# Mutating a nanobody against an Mss4-like protein

Target, a yeast Mss4-like protein: MPIKSYSDLGGKWPTGIVRCPFDSCNTRIIALTPQLASTEVLLENAPSMAAQGKSFLQVNDVWDFDNVGVSRTAPDLEKSEAVGQLSKVERLLICGECDKGPIGFAGYVNAQDSDVKNLRYYLSCDTVKYDV

Starting nanobody, numbered sequentially along its chain: QVQLVESGGGLVQPGGSLRLSCAASGRDGRLTNFDFLAWFRQAPGQGLEAVATIYTASGNTYYADSVKGRFTISRDNSKNTLYLQMNSLRAEDTAVYYCAARRIFDGSSKYWGQGTLVTVSS

This is the structural model for those sequences.
Amino acid sequence: MPIKSYSDLGGKWPTGIVRCPFDSCNTRIIALTPQLASTEVLLENAPSMAAQGKSFLQVNDVWDFDNVGVSRTAPDLEKSEAVGQLSKVERLLICGECDKGPIGFAGYVNAQDSDVKNLRYYLSCDTVKYDV
Amino acid sequence: QVQLVESGGGLVQPGGSLRLSCAASGRDGRLTNFDFLAWFRQAPGQGLEAVATIYTASGNTYYADSVKGRFTISRDNSKNTLYLQMNSLRAEDTAVYYCAARRIFDGSSKYWGQGTLVTVSS
Repeated sequence: MPIKSYSDLGGKWPTGIVRCPFDSCNTRIIALTPQLASTEVLLENAPSMAAQGKSFLQVNDVWDFDNVGVSRTAPDLEKSEAVGQLSKVERLLICGECDKGPIGFAGYVNAQDSDVKNLRYYLSCDTVKYDV
Repeated sequence: QVQLVESGGGLVQPGGSLRLSCAASGRDGRLTNFDFLAWFRQAPGQGLEAVATIYTASGNTYYADSVKGRFTISRDNSKNTLYLQMNSLRAEDTAVYYCAARRIFDGSSKYWGQGTLVTVSS
């Protein structure tokens, strides 16, 4: 089945697999379910992602990821502005298999929080690909 | 290459107790190498439910509302073993219990055990 971009979905959310967008990888990132699709949100202040776009899927449970890693640094993480439900953007997300990204970002609802259990995650709709 | 092996499941009467163990082994299989350690369960015909989680850096623990006050997650790093103490067991606790370990910082990995059955029945 052909791998699709966010624009190829045409405003519809089938079930399937969210995959790493990088050519040599294509690893499974997370299942694309109706529950995940319902989290779609526009985030104007989001950090720059590997692809342009401001639409994101919210992942509230790290255990839902099949494959994800956390980037060590990114230039835009020094911003202090709130993004979505986050008062603090802490990290960028990368593919855990190929280490390329950013494919998303993570941060804390409370700016004083540093406990990894409280990270909330956003995946860039335009960056990842869809195997549907 | 990490293996997680659960044990301690079985048949128990309502109100009883069981202690589940999850022994970790293999290269990079030290429990301290993971960011999250957890127990999940799956009742017949249901999806997976996260029951209890430890965040290894802080030692903080978190529980599903359905088990708060009855279940305790813990670990023994010298034995490389994760535990779930289950007290005041109820019929609705009947499920296959899985241990899981996850790393997302400075690496990426996720491992699941094969499961151990807990049946709470008269």

Every structure and change in binding described here is a computed prediction rather than a measurement.

## 1. Y55->D + S108->H

Nanobody Y55, in CDR2, rests against target V116 and K117. S108, in CDR3, hydrogen-bonds to the backbone of target V68 and touches G96. How do aspartate and histidine fare in their places?

Result: The mutant ranks lower, and the starting design remains the running best. No reliable binding pose emerges. Histidine may crowd the target backbone, but neither mutation can be blamed alone.

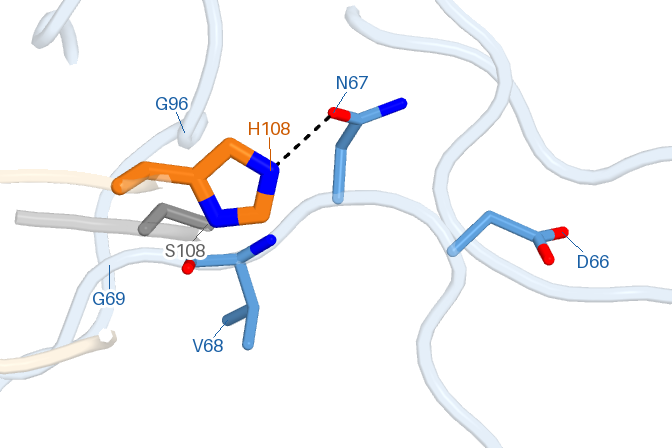
S108->H, with the old side chain in gray, the new one in orange, and target D66, N67, V68, G69 and G96 in blue. Each close-up shows one of several predicted models, with close polar atoms joined by dashes; the discussion ignores those that don't recur across predictions.

## 2. Y55->Q + S58->G

In CDR2, Y55 contacts target V116 and K117, while the nanobody's S58 only grazes target D115. What happens with glutamine at 55 and glycine at 58?

Result: Predicted affinity is far lower, and the new contacts are uncertain. Removing the aromatic ring may cost packing, and glycine may loosen the loop.

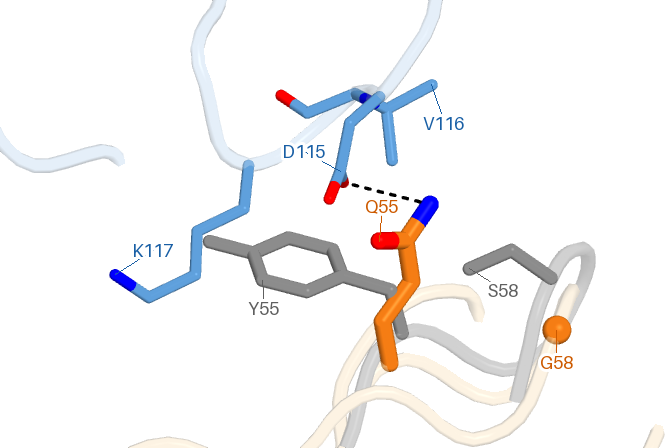
Y55->Q + S58->G, shown with target D115, V116 and K117.

## 3. N60->H + S108->V

N60 in CDR2 hydrogen-bonds to target D115, and S108 in CDR3 to the backbone of target V68. What is the effect of substituting histidine and valine?

Result: The pair is predicted to be deleterious, and the nanobody cannot be placed with confidence. Valine lacks serine's hydroxyl and histidine has a different reach from asparagine, so either hydrogen bond could be lost.

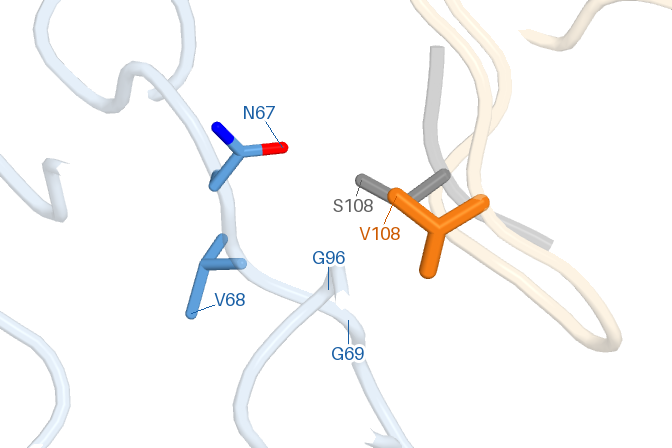
S108->V beside target N67, V68, G69 and G96.

## 4. A38->Y + R102->Y

A38 in CDR1 sits against target W63. R102 in CDR3 lies along target W63 and F65 and hydrogen-bonds to the backbone of V62 and F65. How does a tyrosine at each nanobody position compare?

Result: A large predicted loss follows, with no dependable model of the complex. One plausible cause is that tyrosine at 38 fills space that target W63 needs, although its effect is not isolated.

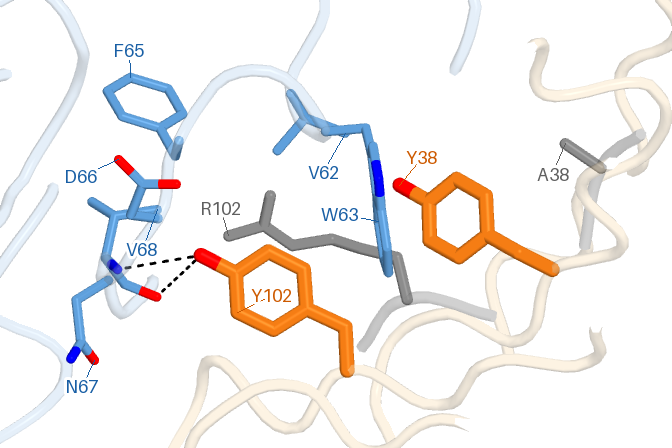
A38->Y + R102->Y, with target residues including V62, W63 and F65.

## 5. D106->Y

D106 in CDR3 forms a salt bridge with target R72. What does exchanging its charge for an aromatic ring do?

Result: The mutation is predicted to be neutral and is not kept. The salt bridge disappears, and Y106 only brushes target V70. This suggests that the bridge adds little overall, as is common when charged groups must give up water to pair.

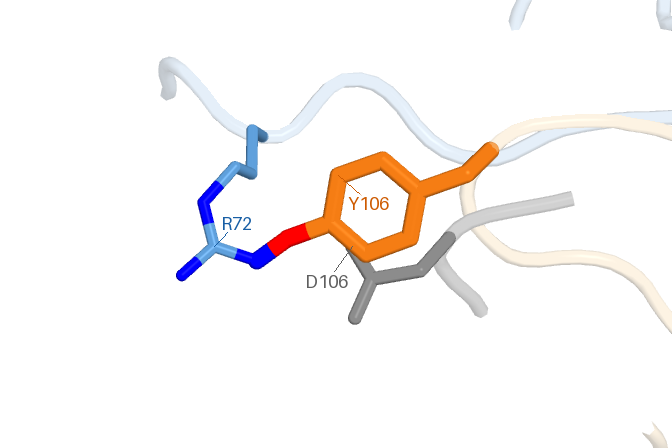
D106->Y, shown with target R72.

## 6. D106->G

Nanobody D106 is still paired with target R72. What if its side chain is removed altogether?

Result: This mutant ranks higher and becomes the running best, carrying G106 forward. Glycine makes only glancing contact with target V70, so new contacts do not explain the gain. Since tyrosine also removes the charge without helping, glycine's backbone freedom may be what lets CDR3 settle more comfortably.

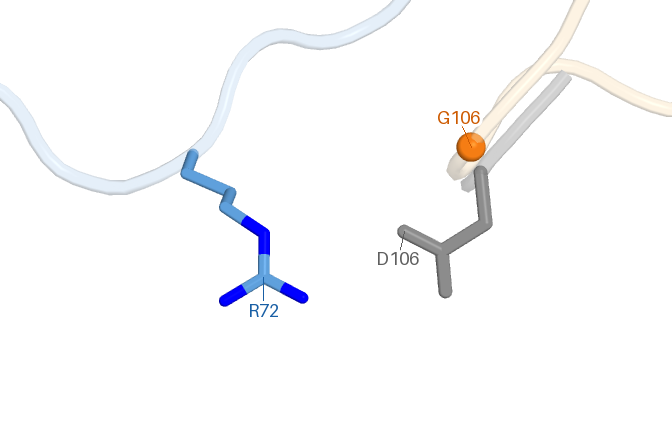
D106->G, shown with target R72.

## 7. A101->D

A101 in CDR3 makes only faint contact with target W63. How does an aspartate fare here?

Result: This single mutation ranks far lower than the running best and yields no trustworthy pose. A carboxylate may be costly to bury near the tryptophan, or it may disturb the base of CDR3. Even a residue with little target contact can be tightly constrained.

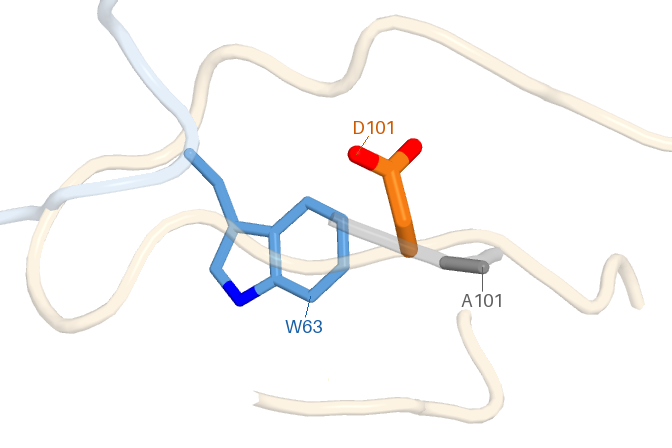
A101->D near target W63, with the mutant laid onto the earlier design's pose.

## 8. Y62->W + I104->G

Nanobody Y62, in CDR2, hydrogen-bonds to target D115 and leans on K117. I104, in CDR3, nestles among target V62, V70 and Y121, and its backbone hydrogen-bonds to that of V70. What follows from enlarging Y62 to tryptophan and trimming I104 to glycine?

Result: The pair is predicted to be strongly deleterious, leaving the binding mode unresolved. Glycine probably leaves a hydrophobic patch uncovered, while tryptophan lacks tyrosine's hydroxyl. Either could account for the loss.

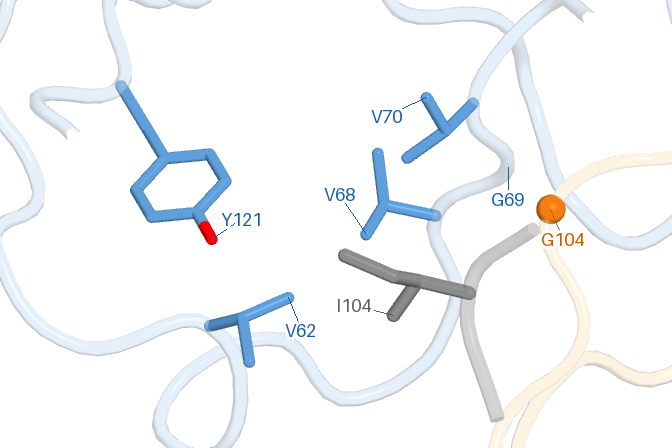
I104->G among target V62, V68, G69, V70 and Y121.

## 9. Y55->R

In the running best, Y55 of CDR2 touches target V116, which lies between acidic D115 and basic K117. What does arginine do here?

Result: Predicted affinity is much lower, and no convincing complex is found. The long, positive side chain may fit poorly against target V116 or be repelled by K117.

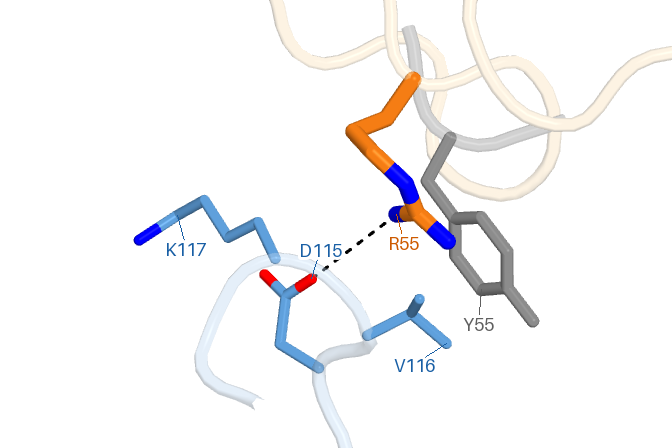
Y55->R beside target D115, V116 and K117.

## 10. F105->Y + S108->N

In CDR3, F105 lies against target V70, R91 and V116, while S108 hydrogen-bonds to the target backbone at V68 and touches G96. How do two modest enlargements, to tyrosine and asparagine, turn out?

Result: They bring a predicted loss. Y105 only skims target V70, R72 and R91. N108 still touches target G96 but hydrogen-bonds to N67 instead. Elsewhere, nanobody Y55 loses its packing with target V116, Y62 its hydrogen bond to target D115, and K110 its salt bridge with target D66. One or both mutations may shift the whole nanobody.

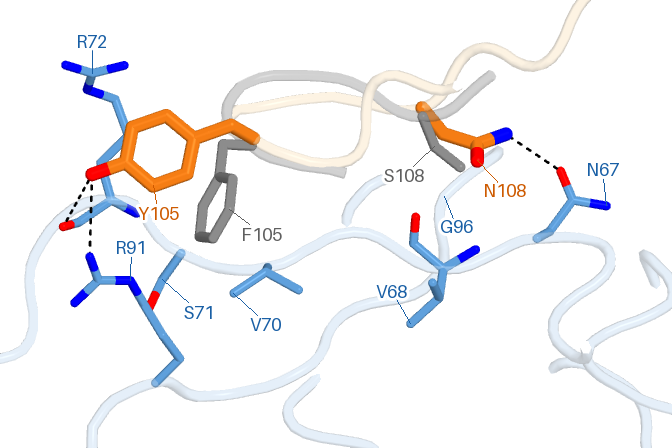
F105->Y + S108->N, with target residues including N67, V70, R72, R91 and G96.

## 11. R102->L + R103->K

In CDR3, R102 contacts target W63 and F65 and hydrogen-bonds to the F65 backbone. Its neighbor R103 has no lasting contact with the target. What comes of leucine at 102 and lysine at 103?

Result: Predicted affinity is higher, and both mutations join G106 in the running best. L102 fits against target V62 and W63, while K103 finds no regular partner. Nanobody I104 gains contact with target V68 and G69, and G106 forms a backbone hydrogen bond with target V70. Leucine plausibly suits this nonpolar surface better than arginine, though a contribution from lysine cannot be excluded.

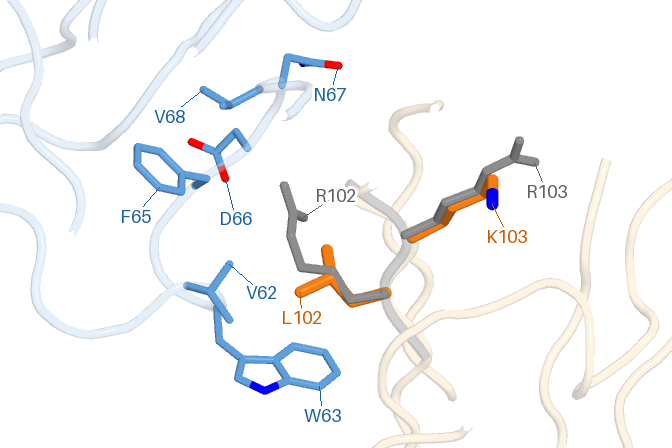
R102->L + R103->K, with target residues including V62, W63, F65 and V68.

## 12. Y55->D + S108->N

Y55 in CDR2 rests on target V116, and S108 in CDR3 retains its hydrogen bond to target V68 and its contact with G96. How does the running best respond to aspartate and asparagine at these sites?

Result: The predicted loss is large. D55 sits near the like charge of target D115. N108 keeps serine's contacts and also presses against target V68, but nanobody I104 loses contact with target G69, and F105 with target R91. Uncompensated repulsion and a displaced CDR3 may both contribute.

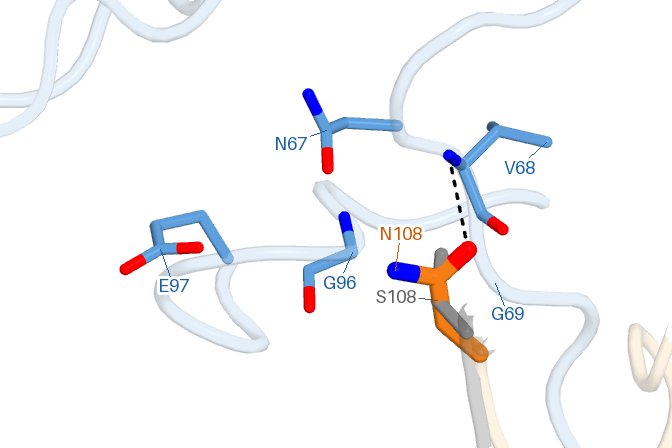
S108->N beside target N67, V68, G69, G96 and E97.

## 13. F36->L + Y55->D

F36 in CDR1 contacts target W63 and V116, and Y55 in CDR2 touches that same valine. What happens when these rings give way to leucine and aspartate?

Result: The pair is predicted to be beneficial, and both mutations enter the running best. L36 touches target W63, V116 and now K117. D55 lies against target D115 despite their like charges and hydrogen-bonds to the V116 backbone. Nanobody T53 gains contact with target K117, and S58 and N60 gain hydrogen bonds to target D115. In exchange, I104 loses contact with target V62, F105 with target L119, and G106 its backbone bond to target V70.

The smaller side chains may let CDR2 approach closely enough for hydrogen bonds to offset the repulsion. Y55->D also appears in lower-ranking mutants 1 and 12, so its effect may depend on having L36 or keeping S108.

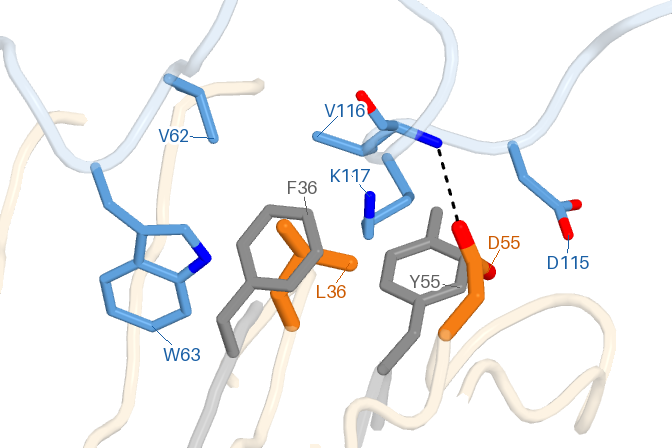
F36->L + Y55->D, shown with target V62, W63, D115, V116 and K117.

## 14. L36->Y + S58->T

L36 in CDR1 sits among target W63, V116 and K117, and S58 in CDR2 hydrogen-bonds to target D115. How do tyrosine and threonine compare?

Result: The mutant ranks far lower, with a pose too uncertain to interpret. Leucine and phenylalanine both fit at 36, so tyrosine's hydroxyl may be hard to bury there. Threonine's extra methyl could also crowd target D115.

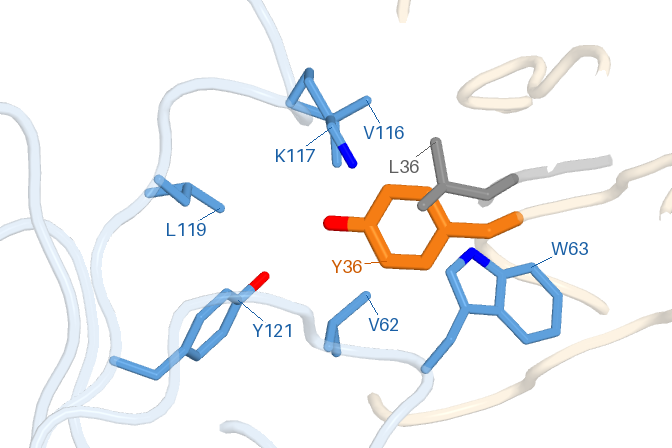
L36->Y, with target residues including W63, V116 and K117.

## 15. T56->V

T56 in CDR2 makes no persistent contact with the target. What does replacing its hydroxyl with a methyl group do?

Result: Predicted affinity is about the same, and the running best keeps threonine. V56 does not engage the target either, which probably explains why this similarly shaped residue is tolerated.

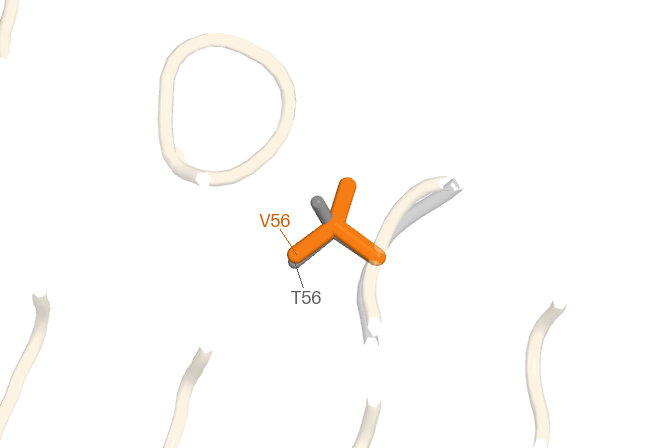
T56->V, with no target residue close enough to be drawn.

## The best design and what the target favors

Mutant 13 is the best overall. It carries F36->L + Y55->D + R102->L + R103->K + D106->G, ranks far higher than the start, and has a confidently predicted interface.

Its sequence: QVQLVESGGGLVQPGGSLRLSCAASGRDGRLTNFDLLAWFRQAPGQGLEAVATIDTASGNTYYADSVKGRFTISRDNSKNTLYLQMNSLRAEDTAVYYCAALKIFGGSSKYWGQGTLVTVSS

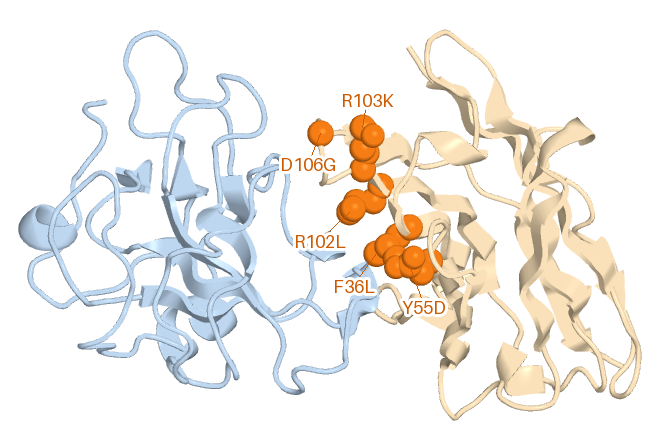
The whole final complex, with the target in pale blue, the nanobody in pale orange, and side chains that differ from the start as orange spheres.

The predictions favor compact, nonpolar packing around target W63, supplied by nanobody L36, A38, A100 and L102 together with framework F40. Nanobody K110 adds packing there and hydrogen bonds to the target backbone. Around target V70, they favor hydrophobic I104 and F105, with backbone pairing at 104 and flexible glycine at 106 in preference to a salt bridge. Small, polar S108 suits the target backbone at V68: every mutant replacing it ranks lower, though each carries a second mutation.

Near target D115 to N118, the favored arrangement is a hydrogen-bond network from nanobody D55, S58, N60 and Y62, with D55 favored only alongside L36 and S108.

The predictions argue most directly against aspartate at nanobody position 101 and arginine at 55. Paired mutations also suggest avoiding tyrosine at 36, 38, 102 or 105, and glycine at 104.